# Nanobody design against a PadR family regulator

The target is a PadR family transcriptional regulator from Cyanobacteriota.

Target sequence: MTSNISDIQKTIDNKSDALNFLLVALIASNSRFQRYYPLSQLFNYQLGLFPDLLNTLKRLVNQGWLRHTSEPEKPAIYQITPLGQEELSQVDMDSVFQQLEEDVKNTKLLSALQKML

Starting nanobody, numbered sequentially along its chain: QVQLQESGGGLVQAGGSLRLSCATSTHLSNIGTVAWFRQAPGKEREFVAVLRLSDGSTDYANSVKNRFTISRDNAKNTVYLQMNSLKPEDTAVYYCAANRARILGKTPNLYANWGQGTQVTVSS

Computed backbone of the complex, before any changes:
Amino acid sequence: MTSNISDIQKTIDNKSDALNFLLVALIASNSRFQRYYPLSQLFNYQLGLFPDLLNTLKRLVNQGWLRHTSEPEKPAIYQITPLGQEELSQVDMDSVFQQLEEDVKNTKLLSALQKML
Amino acid sequence: QVQLQESGGGLVQAGGSLRLSCATSTHLSNIGTVAWFRQAPGKEREFVAVLRLSDGSTDYANSVKNRFTISRDNAKNTVYLQMNSLKPEDTAVYYCAANRARILGKTPNLYANWGQGTQVTVSS
């Protein structure tokens, strides 16, 4: 039975996947999260969660979920791709936040992000 | 692929009201999120309002808060944008957009499906 489970949202059960989906969701949610520095400020100072953020973003670009646009005279940004849109549409975002809760120092802010997303 | 069609645009004097409609080709239960964007001549498309259909959550651009309201009618497969206290700077082509993702996304890149747009012109 493989054909018709695409409408069922996938529960995320590991921290690496949770980080991937949180980053993709943030970048898709607001242009202020499309550049490296604001993301690093959110994770390092506001959440107190210190992931290997740059390498994670590079892997998401390599997987085709994000693209990294670097144009002359414009800030470099990360943007969600059609593949990333499809992957994000299939995920239970509450499970993403559950996986990260233990690692975050500011759990009140994490809950606020969950409500915002 | 879901198809979207905007309607309700037109010419209105400053201070007036308009209601835009976004008719969808499918039941709203099959859609995750609907948003309105607008584009004035020479400007980039900008976020206006977003509605998550699963729980009714909404968000708005600061420039339209307390003046615009996004809502839905499930029986008509339609999402609305009620625009009150209109200003000349609200003049733009308004687009509705949809995606299956259930996040309150404010960037155009999240949205896979777009309407053709409806013109709103607010005269001074």

All structures and binding outcomes here are computed predictions, not measurements.

## CDR3 positions 103 to 107

Does K to G at position 106 make the nanobody a weaker predicted binder? Yes, much weaker. The binder's K106 forms a backbone-to-backbone hydrogen bond with target S29, whereas the variant has no reliable placement. Glycine could make the same bond, so its flexibility may be unsettling the loop.

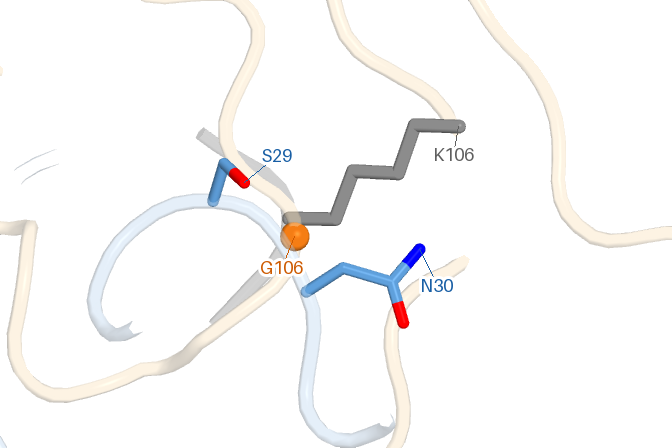
K to G at position 106 near target S29 and N30, with the old side chain gray, the new one orange and target residues blue. Only one of the repeated predictions is pictured each time, with dashes for its possible hydrogen bonds; a bond that most other predictions lack is treated as absent in the text.

Does T to F at position 107 raise predicted binding? It doesn't; it lowers it sharply. The binder's T107 hydrogen-bonds to the backbone of target A28 and rests against N30. Phenylalanine lacks the hydroxyl and needs more room, which may explain why no convincing complex forms.

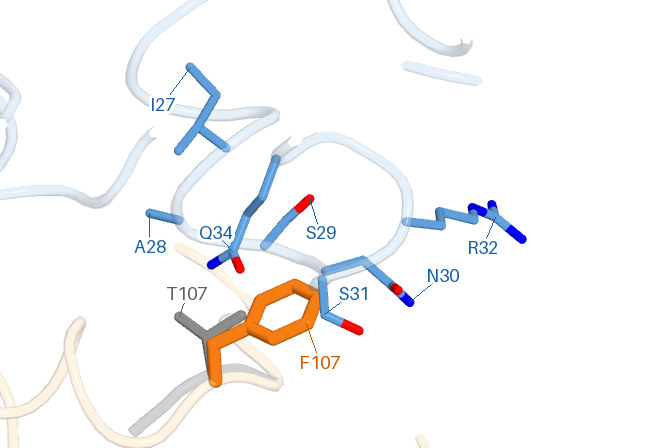
T to F at position 107, laid onto the earlier pose, near target A28 and N30.

If L to N at position 104 were the only difference from the current lead, would predicted binding stay the same? No, it would fall steeply. The binder's L104 only grazes target S29, M116 and L117, yet the variant's position becomes uncertain. A polar amide probably suits these largely nonpolar neighbors poorly.

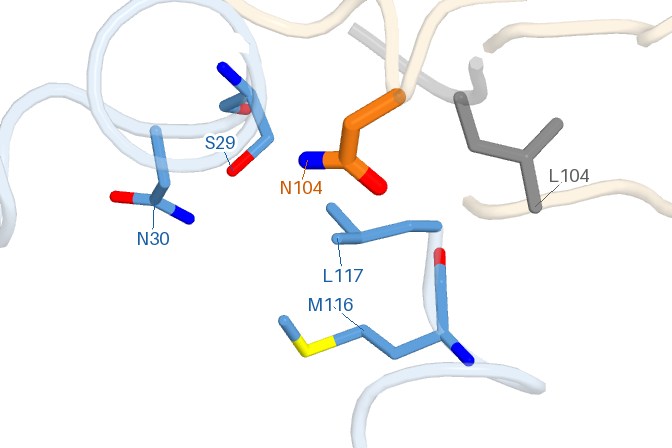
L to N at position 104, laid onto the earlier pose, near target S29, M116 and L117.

Does I to M at position 103 improve modelled binding over the current lead? No, it declines greatly. The binder's I103 sits against target A25 and L88, while methionine yields no dependable arrangement. Both are hydrophobic, so isoleucine's compact, branched shape seems to matter.

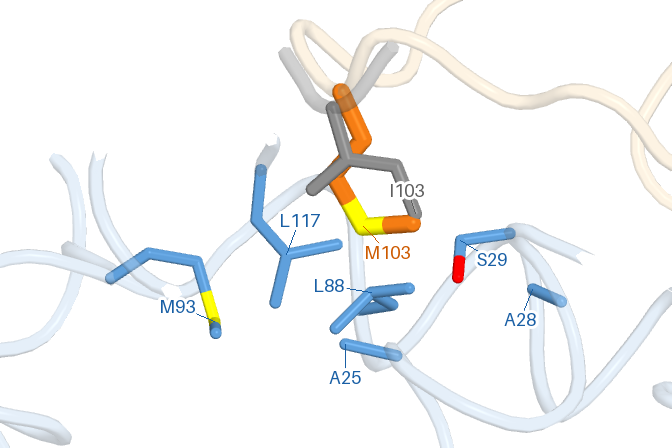
I to M at position 103 near target A25 and L88.

## CDR3 positions 109 to 111

Say we engineer Y to T at position 111: gain, loss or no real change in predicted binding? A large loss. The binder's Y111 merely brushes target Q85, too little contact to explain why the variant cannot be placed reliably. The ring may support CDR3 itself.

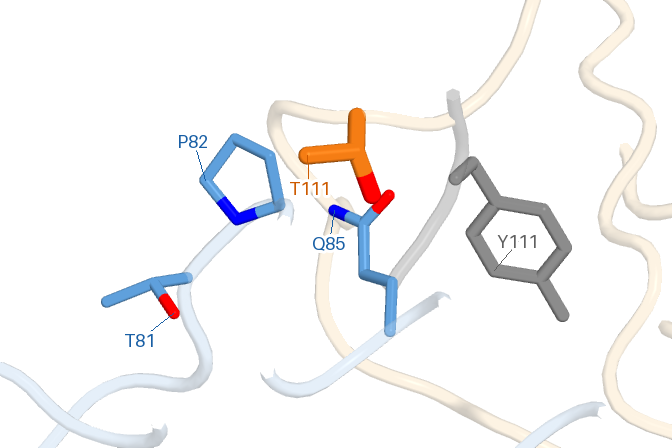
Y to T at position 111, laid onto the earlier pose, near target Q85.

How would N to F at position 109 change predicted engagement with the target? It weakens it greatly. The binder's N109 lies against target Q79 and hydrogen-bonds to it, while its backbone bonds to Q85. Phenylalanine keeps that backbone bond and meets R67 and Q79, but loses the bond to Q79. The added packing apparently cannot replace it.

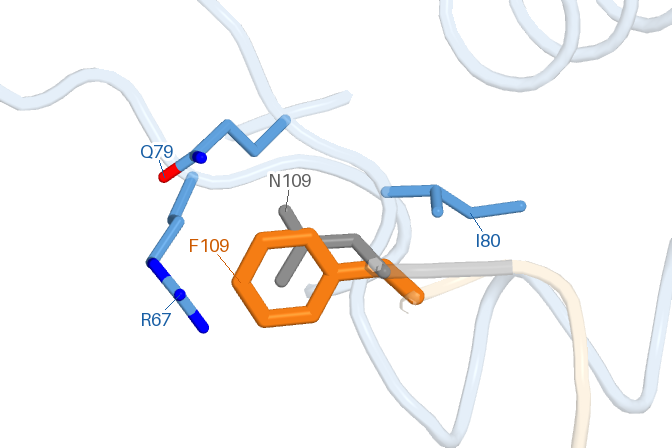
N to F at position 109 near target R67 and Q79.

Might L to D at position 110 make a weaker predicted binder? Not weaker, just about equivalent. The binder's L110 lightly touches target A28, I80, Q85 and L88. With aspartate the nanobody docks differently, and the new residue contacts target N14 and K15 and hydrogen-bonds to the backbone of K15 and S16. This tie therefore says little about tolerance for charge at the original site. The starting design remains the lead.

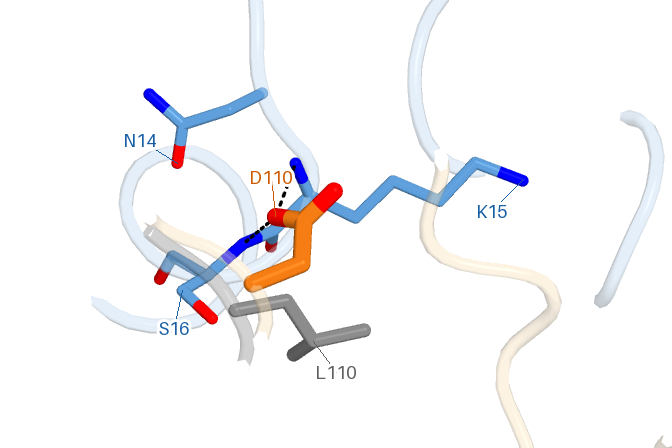
L to D at position 110, with the old binder laid onto the new pose, near target N14, K15 and S16.

## Along the length of CDR3

Does R to N at position 100 raise predicted binding? It does. The binder's R100 forms a salt bridge with target E86, whereas asparagine only skims S89. The contacts do not explain the gain, though a shorter side chain may let the loop settle more comfortably. This design becomes the current lead, and N100 carries forward.

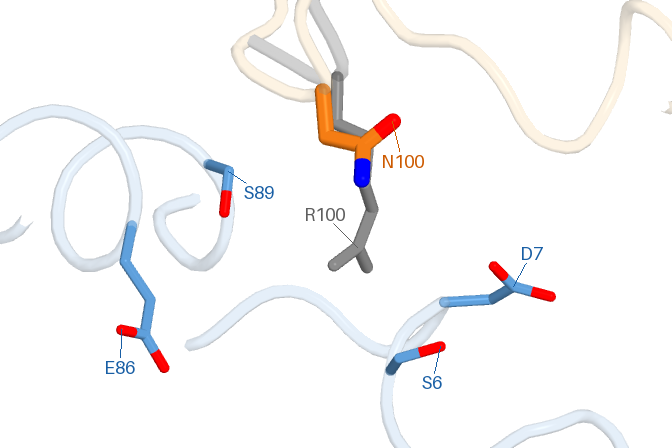
R to N at position 100 near target E86 and S89.

With A to Y at position 112 as the only difference from the current lead, would predicted binding hold steady? No, it would drop sharply. The binder's A112 has only a glancing contact with target Q85, and tyrosine leaves the complex poorly defined. There may be no room for a ring here.

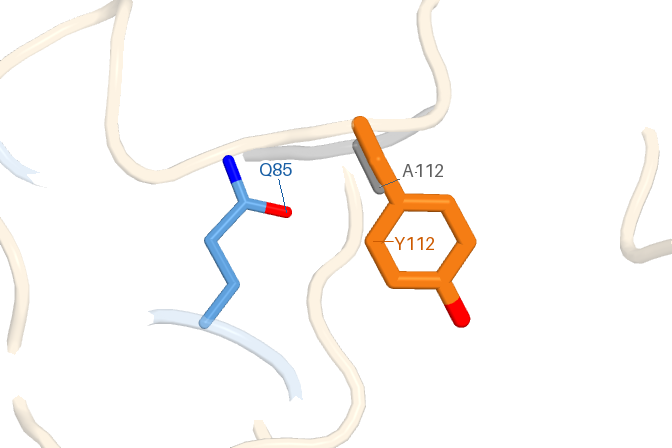
A to Y at position 112, laid onto the earlier pose, near target Q85.

Compared with the current lead, does A to F at position 101 improve modelled binding? No, it declines steeply. The binder's A101 nestles against L88 and S89 on a target helix. Phenylalanine gives no trustworthy docking, plausibly because it crowds that close approach.

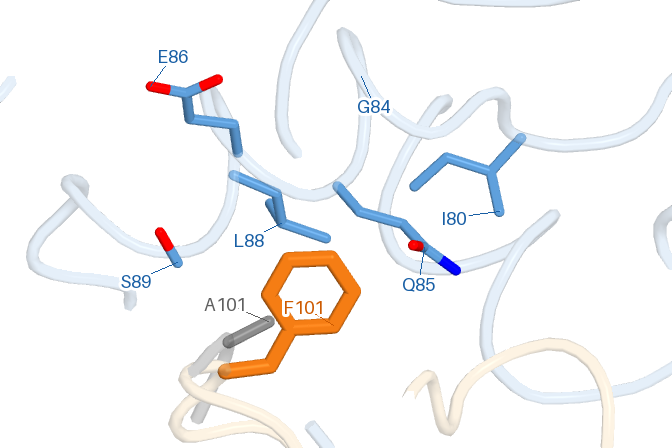
A to F at position 101 near target Q85, L88 and S89.

Suppose we introduce R to H at position 102: is the prediction a gain, a loss or no real change? A large loss. The binder's R102 lies against target Q9 and hydrogen-bonds to it, while the variant finds no clear placement. Histidine is probably too short to do the same job.

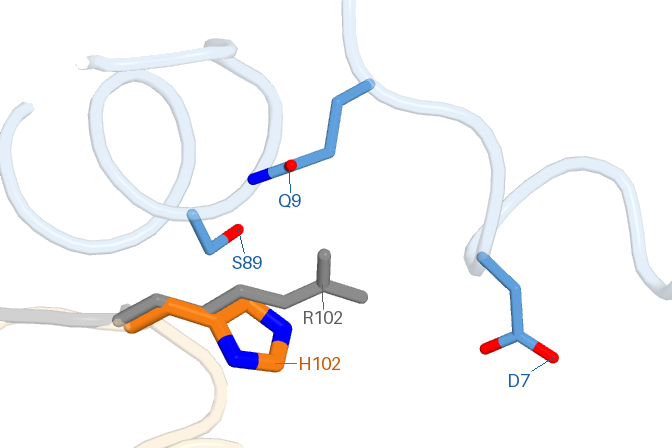
R to H at position 102, laid onto the earlier pose, near target D7 and Q9.

What would G to H at position 105 do to predicted engagement? It weakens it considerably. The binder's G105 passes lightly by target A28 and S29, and with histidine no credible complex emerges. The loop may need glycine's small size or its unusual backbone angles.

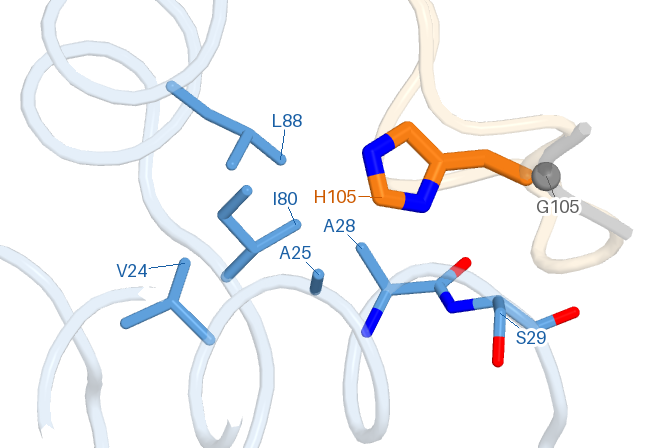
G to H at position 105, laid onto the earlier pose, near target A28 and S29.

Would L to V at position 110 make a weaker predicted binder? Yes, far weaker. In the current lead, the binder's L110 rests on target A28, and valine does too. Elsewhere, however, binder R102 loses its packing against target Q9, and binder T107 its packing against A28. The shorter side chain may shift how the loop sits.

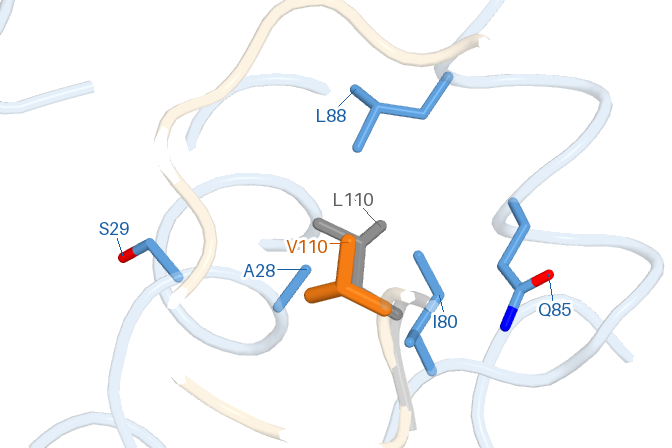
L to V at position 110 near target A28, I80 and L88.

## CDR3 beside target Q85

Does A to P at position 101 raise predicted binding? It does. Proline keeps alanine's contacts with target L88 and S89 and adds Q85. Binder N99 gains a hydrogen bond to Q85, and binder N109 trades its bond with target Q79 for one to the I80 backbone. Binder I103 gains packing on target S29 but loses it on A25, and binder T107 no longer packs against A28.

Unlike phenylalanine, proline is compact and restricts the backbone, which may hold the loop in a favorable shape. This design becomes the current lead, carrying both N100 and P101.

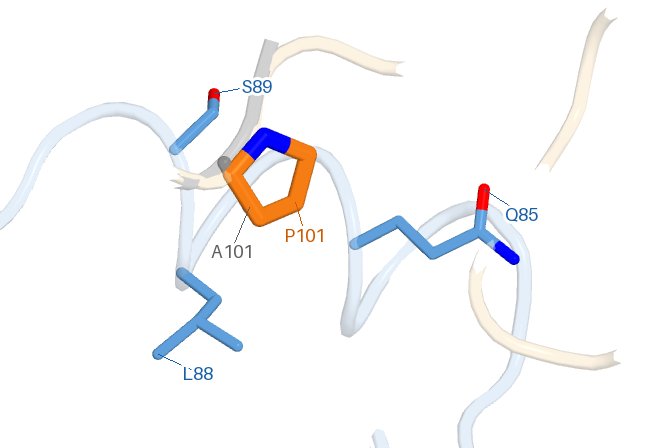
A to P at position 101 near target Q85, L88 and S89.

If N to F at position 109 were the only difference from this lead, would predicted binding remain the same? No, it would decrease greatly. The binder's N109 now lies against target Q79 and I80, bonding to the I80 backbone and, through its own backbone, to Q85. The variant has no settled placement. In both backgrounds, phenylalanine removes an amide that appears to anchor the loop.

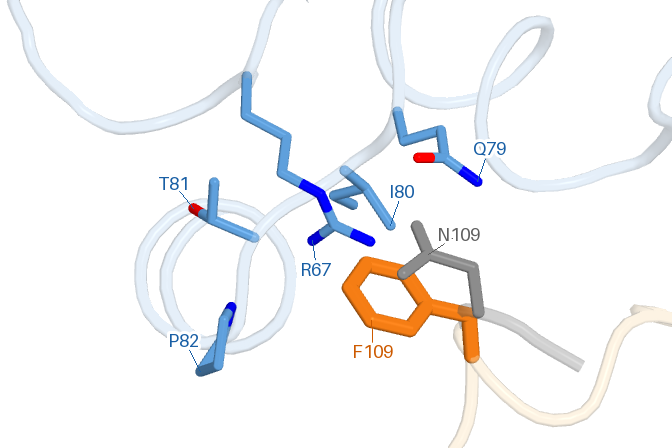
N to F at position 109 near target Q79 and I80.

## What this target wants from a binder

The best design carries two substitutions, R to N at position 100 and A to P at position 101. Its modelled interface is confident, and its predicted binding is far better than the starting nanobody's.

Final sequence: QVQLQESGGGLVQAGGSLRLSCATSTHLSNIGTVAWFRQAPGKEREFVAVLRLSDGSTDYANSVKNRFTISRDNAKNTVYLQMNSLKPEDTAVYYCAANNPRILGKTPNLYANWGQGTQVTVSS

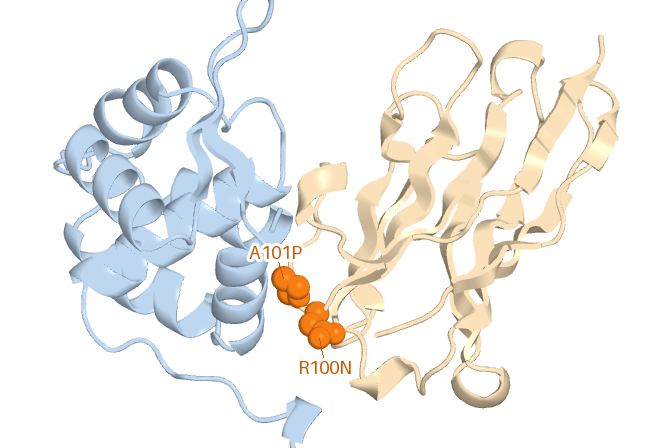
The final complex, with the target pale blue, the binder pale orange and the side chains that differ from the start as orange spheres.

The predictions favor an interface carried by CDR3 around a compact nonpolar center. Binder P101 meets target Q85, L88 and S89, branched I103 meets S29, L88 and M93, and hydrophobic L104 meets L117.

Around that center they favor well-placed hydrogen bonds. The binder's long R102 reaches target Q9 and the S6 backbone, T107 bonds to the A28 backbone, and N109 to the I80 backbone. Binder K106 pairs its backbone with target S29. Two untested binder positions also make bonds: N99 with target Q85, and R52 of CDR2 with the L117 backbone.

At binder position 100, the predictions prefer asparagine to arginine, despite the lost salt bridge. They disfavor aromatic rings at 101, 102, 105, 107, 109 and 112, as well as methionine at 103, asparagine at 104, glycine at 106 and valine at 110. They also favor keeping G105, Y111 and A112, whose light contact with the target is a poor guide to how much they matter.